# Substitutions in a minibinder against a Paenibacillus coenzyme PQQ synthesis D family protein

Target, a coenzyme PQQ synthesis D family protein from Paenibacillus: MKYEKNHFVQLRVISGKTYAVHNNDVYLFDEVEEAIWKLIDSDTTEEQIATIISNKYQVPFEEVHQDVREYLTELFHANMIEKVN

Starting minibinder: QIFRIRFFAEDLEILLRILERLQREAARMREEGEEGGERFALARLITDEELRIFVRYLDQFEEHGLSISEFLEIVKAVLAQQQ

All structures and binding effects described here are computed predictions, not measurements.

## The binder's strand and the tip of helix 4

Round 1 makes the binder substitutions R4T, I5H and Q82E. Arg4 rests against target Asp25 and Tyr27, Ile5 pairs its backbone with target Val26, and Gln82 hydrogen-bonds to target Asn24. The variant comes out far behind the starting design in the prediction, with no reliable placement on the target. Losing a positive charge near target Asp25, or a good strand former at position 5, could contribute.

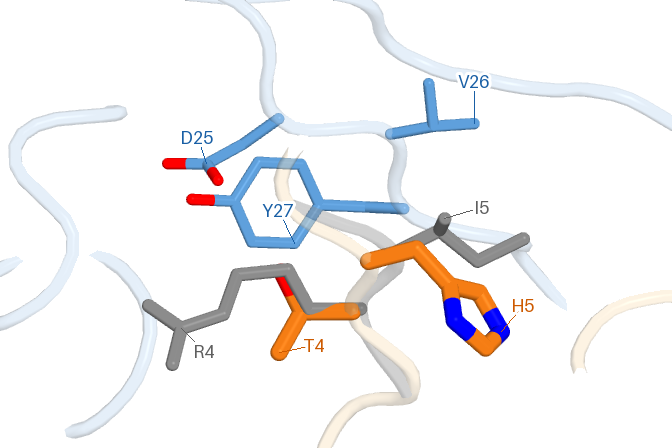
R4T and I5H beside target Asp25, Val26 and Tyr27, with old side chains gray, new ones orange and target residues blue. Here and below, any dashes link polar atoms that lie close in one sampled model; the text follows the consensus of the predictions, so the two can differ.

Round 2 tries A9S, Q81R and Q82V. Ala9 grazes target Asn24, to which Gln82 hydrogen-bonds. Gln81 bonds to the backbone of target Phe8 and Val21 and lies against target Gln10 and Val21. The set is predicted to be harmful. Ser9 and Arg81 both bond to target Asn24, and Arg81 also to the backbone of target Asn23, but the original glutamine bonds disappear. The new bonds apparently do not compensate.

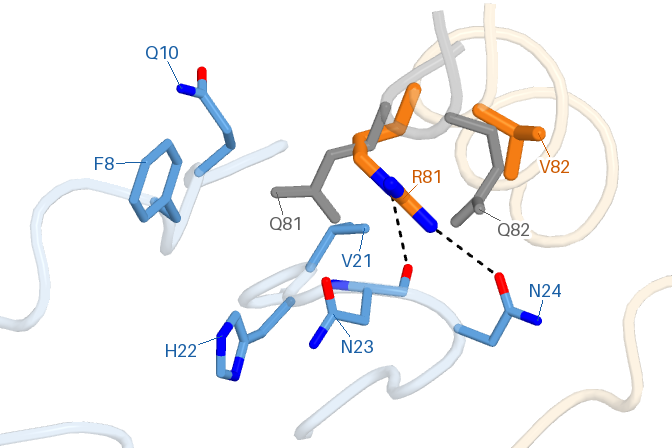
Q81R and Q82V near target Phe8, Gln10, Val21, Asn23 and Asn24.

Round 3 combines R6Q, L66M and V78Q. Arg6 forms a salt bridge with target Asp25, while Leu66 brushes target Lys17 and Tyr19, and Val78 the target patch around Asn24. Together they are predicted to destabilize the complex severely, and no dependable binding mode emerges. Glutamine cannot form the salt bridge, which is one plausible cause.

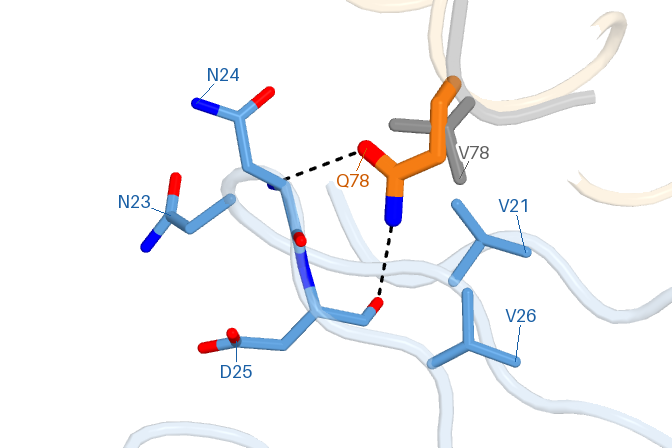
V78Q beside target Val21, Asn23, Asn24 and Val26.

Round 4 introduces F3Q and F7Y. Phe3 pairs its backbone with target Leu28. Phe7 does the same with target Asn24 and also presses on that residue and target Val26. The pair is predicted to be very damaging, leaving the binder's position unresolved. Both substitutions add polarity at the ends of the strand, where nonpolar side chains may help shield backbone bonds from water.

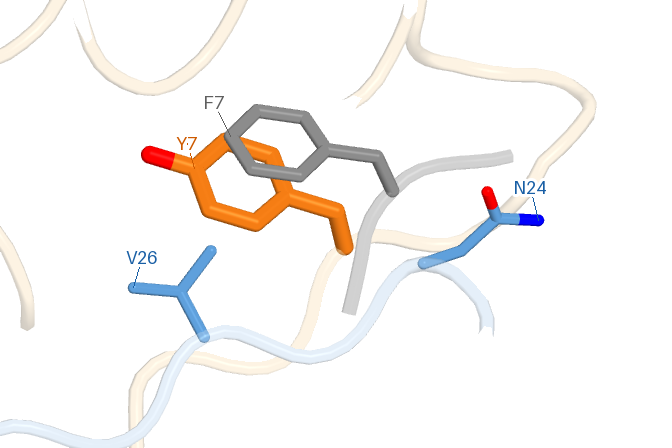
F7Y next to target Asn24 and Val26.

## The face of helix 4 and the N-terminal segment

Round 5 tests Q1S, A9S and I74L. The backbone of Gln1 bonds to target Glu74, Ala9 lightly contacts target Asn24, and binder Ile74 sits on target Tyr19 and Val26. This design comes out ahead in the prediction and becomes the incumbent, the best design so far, with all three carried forward. Ser1 loses the bond, Ser9 gains one to target Asn24, and Leu74 reaches target Ile14 as well as its earlier partners. Fuller coverage of this nonpolar patch and the serine bond may both help.

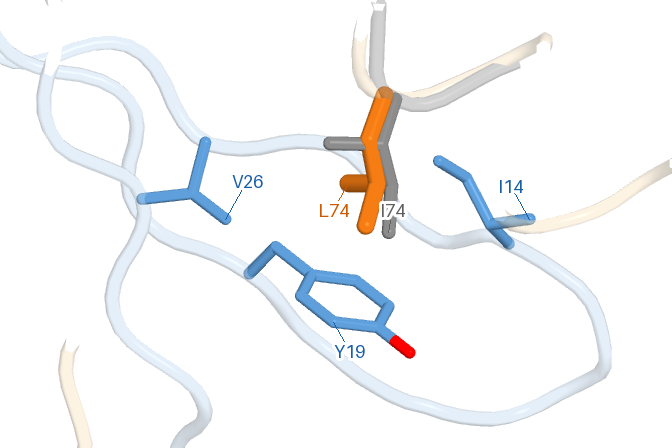
I74L against target Ile14, Tyr19 and Val26.

Round 6 makes S1T, F7R and E70D. Ser1 skims target Glu33 and Glu74, and Phe7 bonds through its backbone to target Asn24 while covering target Val26. Glu70 touches target Ile14 and hydrogen-bonds to target Ser15. In the prediction the variant falls far behind the incumbent and finds no convincing placement. A charged arginine against the target's valine is a likely liability, though it is not tested alone.

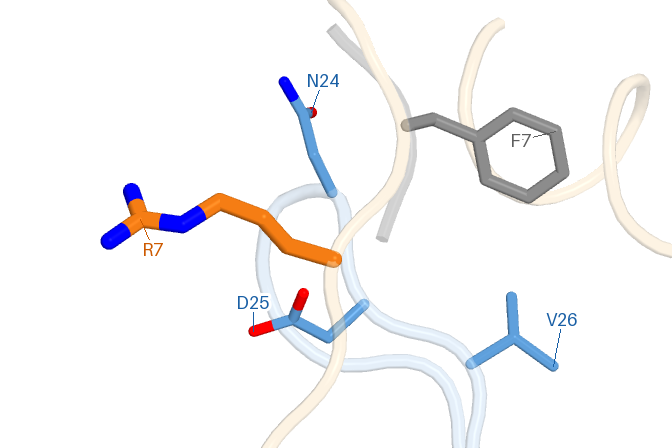
F7R, laid onto the earlier design's pose, near target Asn24, Asp25 and Val26.

Round 7 brings I2V, F7V and Q81M. Ile2 nestles against target Tyr27, Glu74 and Leu75, and Phe7 against target Val26. Gln81 bonds to the backbone of target Phe8, Val21 and Asn23. The predicted harm is large, and the binding mode is uncertain. The valines offer less nonpolar surface, and methionine cannot reproduce the amide's hydrogen bonds, so several losses may add up.

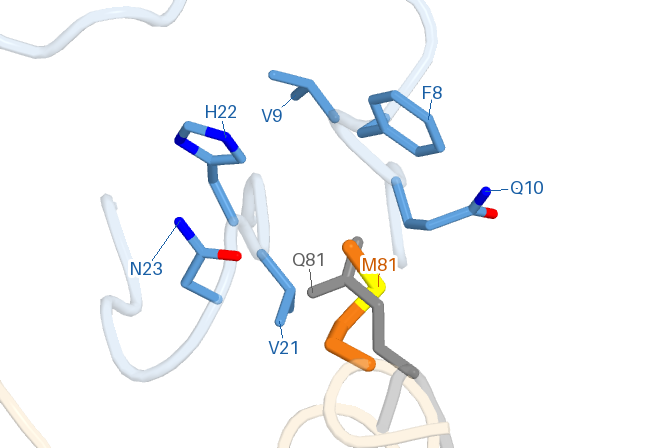
Q81M beside target Phe8, Gln10, Val21 and Asn23.

Round 8 applies H64F and L66Y. His64 only grazes target Lys17, and Leu66 makes faint contact with target Lys17 and Tyr19. The variant comes out behind in the prediction. Tyr66 settles against target Tyr19, whereas Phe64 has no lasting target contact. These contacts do not explain the setback.

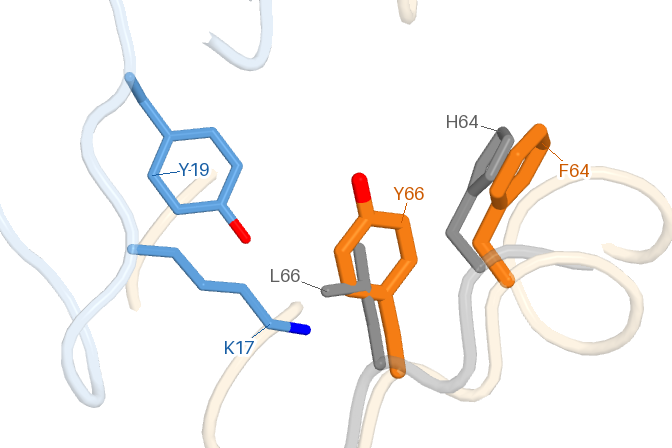
L66Y and H64F near target Lys17 and Tyr19.

Round 9 tries S1K, L74W and A77Q. Ser1 lies at the fringe of target Glu33 and Glu74, Leu74 covers target Ile14, Tyr19 and Val26, and Ala77 abuts target Arg12. The combination is predicted to be highly damaging, with no well-defined complex. Larger side chains at positions 74 and 77 may hold helix 4 away from the target.

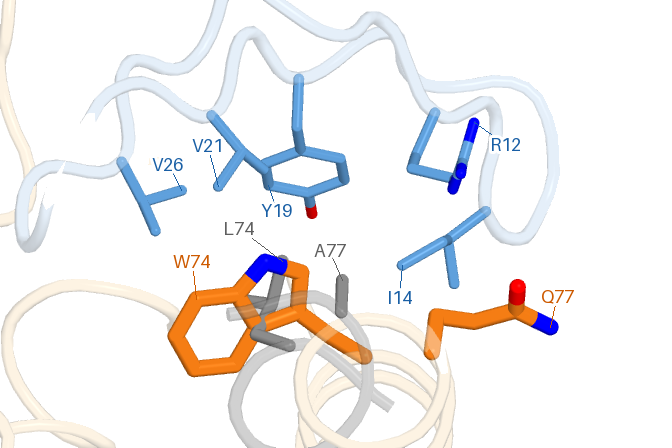
L74W and A77Q facing target Arg12, Ile14, Tyr19 and Val26.

## Contacts around target Val26 and Ile14

Round 10 combines I5V, F7L and E73D. Ile5 pairs its backbone with target Val26, Phe7 leans on that same valine, and Glu73 lies against target Ile14. They are predicted to destabilize the complex greatly, and the binder cannot be placed reliably. Each substitution is conservative but makes a side chain smaller, which may loosen packing in several places at once.

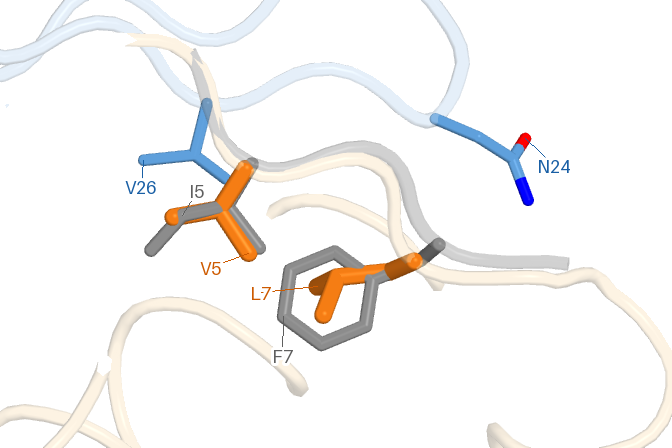
F7L and I5V beside target Asn24 and Val26.

Round 11 introduces R6K and E70Q. Arg6 holds the salt bridge to target Asp25, and Glu70 the hydrogen bond to target Ser15. The pair comes out far behind in the prediction, without a trustworthy binding mode. Lysine keeps the charge but lacks arginine's flat, forked bonding group, while glutamine keeps glutamate's shape but lacks its charge. Either difference could matter.

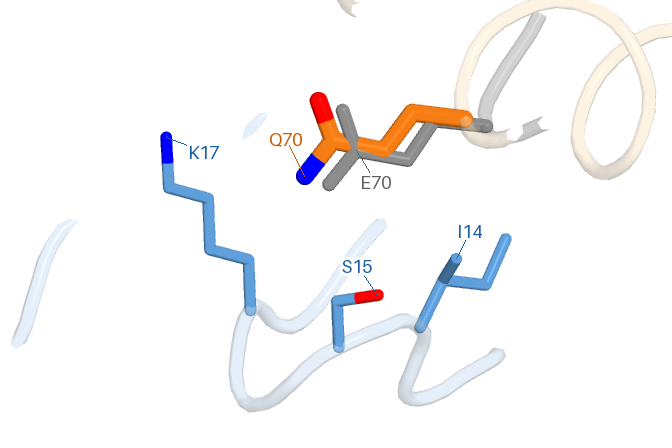
E70Q near target Ile14, Ser15 and Lys17.

Round 12 tests F3L, F7I and L66I. Phe3 and Phe7 pair their backbones with target Leu28 and Asn24, respectively, Phe7 also covers target Val26, and Leu66 brushes target Lys17 and Tyr19. The set is predicted to be tolerated, about level with the incumbent, and is not kept. The backbone pairing survives. Ile7 gives up target Val26, but Leu3 packs against target Leu28, Ile66 meets target Tyr19, and Gly65 gains a backbone bond to target Lys17. These gains may offset the loss. Position 7 thus need not be aromatic, and the earlier valine and leucine variants may have suffered from their accompanying substitutions.

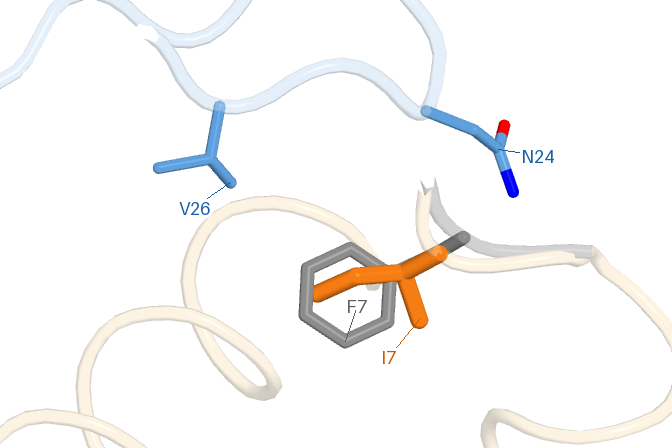
F7I next to target Asn24 and Val26.

## The target's helix and the flanks of binder helix 4

Round 13 makes I2M, R17E and A80E. Ile2 contacts target Tyr27, Glu74 and Leu75, while binder Arg17 and Ala80 have no persistent target partner. The substitutions are predicted to stabilize the complex, and all three enter the incumbent. Met2 loses a backbone bond to target Glu74 but extends to target Tyr71, Glu80 forms a salt bridge with target Arg12, and Glu17 stays out of contact. Methionine's flexible reach and the new charge pair are both plausible contributors.

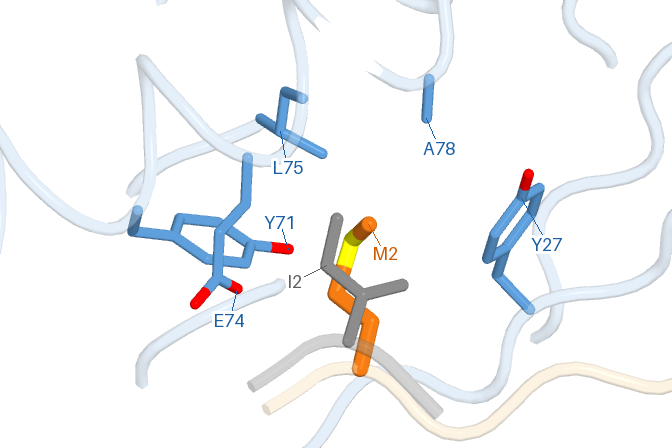
I2M among target Tyr27, Tyr71, Glu74, Leu75 and Ala78.

Round 14 tries R6M, E73D and V78T. Arg6 pairs with target Asp25, Glu73 rests on target Ile14, and Val78 on target Asn24. The variant is predicted to be severely damaging and yields no reliable placement. This echoes the earlier replacements of Arg6, but E73D and a polar residue at position 78 have also appeared in heavy losses, so the cause remains open.

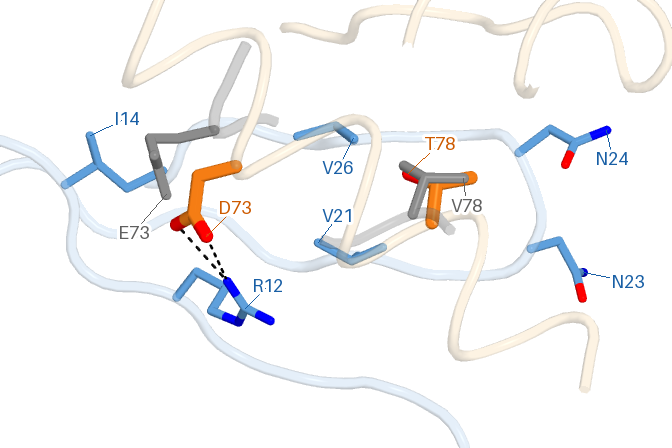
V78T and E73D near target Arg12, Ile14, Asn24 and Val26.

## The loop facing target Lys17

Round 15 combines L66I, I68V and E70D. Leu66 grazes target Tyr19, Ile68 has no stable target contact, and Glu70 touches target Ile14 and Ser15. The set is predicted to be advantageous and is carried forward. Asp70 keeps the hydrogen bond to target Ser15 and the contact with target Ile14, Ile66 remains marginal, and Val68 stays off the target. His64 gains a backbone bond to target Lys17, suggesting a better-seated loop. Since aspartate is compatible here, suspicion for round 6 shifts toward its other substitutions.

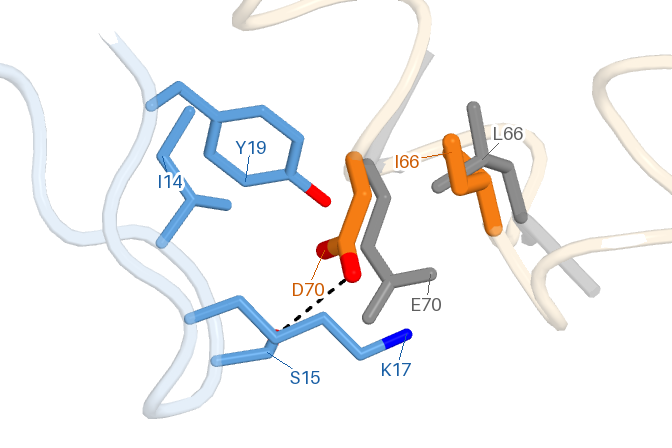
E70D and L66I beside target Ile14, Ser15, Lys17 and Tyr19.

Round 16 introduces G65N and F71M. Gly65 lightly touches target Lys17, and binder Phe71 makes no sustained target contact. The pair is predicted to be helpful, and both are retained. Asn65 makes a backbone hydrogen bond to target Lys17, Met71 remains off the target, and Phe7 loses its packing against target Asn24. Asparagine can adopt many of glycine's turn shapes with less flexibility and may steady the loop, although Met71 could act through the binder's own fold.

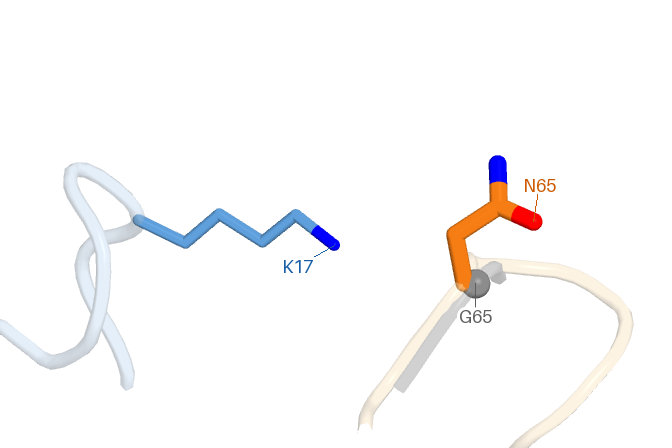
G65N next to target Lys17.

## The resulting interface

The round 16 design is the best overall, far ahead of the start in the prediction and with a confidently modelled interface.

Its sequence is: SMFRIRFFSEDLEILLEILERLQREAARMREEGEEGGERFALARLITDEELRIFVRYLDQFEEHNISVSDMLELVKAVLEQQQ

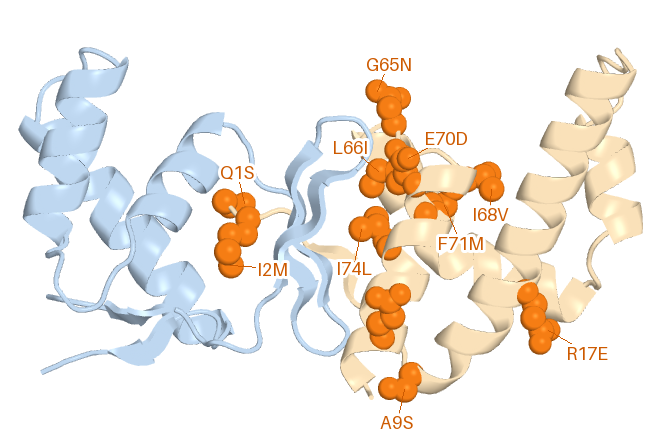
The whole final complex, with the target pale blue, the binder pale orange and side chains that differ from the start as orange spheres.

Because substitutions always came in groups, preferences at single positions are inferences. The predictions favor a binder whose residues 3, 5 and 7 pair their backbones with target Leu28, Val26 and Asn24 and carry nonpolar side chains. Arginines at binder positions 4 and 6 flank target Asp25, the latter forming a salt bridge. A long, flexible nonpolar residue at position 2 suits target Tyr27, Tyr71 and Leu75, and serine at position 9 bonds to target Asn24.

On helix 4, the predictions favor leucine at 74 over target Ile14, Tyr19 and Val26, with compact alanine at 77 and valine at 78. Around them they favor an acid at 70 for target Ser15, glutamate at 73 against target Ile14, and glutamate at 80 for target Arg12. Glutamines at 81 and 82 supply bonds to the target's backbone and its Asn24. The loop at 64 to 66 fares best with backbone bonds to target Lys17 and isoleucine beside target Tyr19.

The predictions disfavor variants that replace Arg6, Gln81 or Gln82, put polar groups at 3, 5, 7 or 78, shorten Glu73, add bulk at 74 and 77, or pair Phe64 with Tyr66.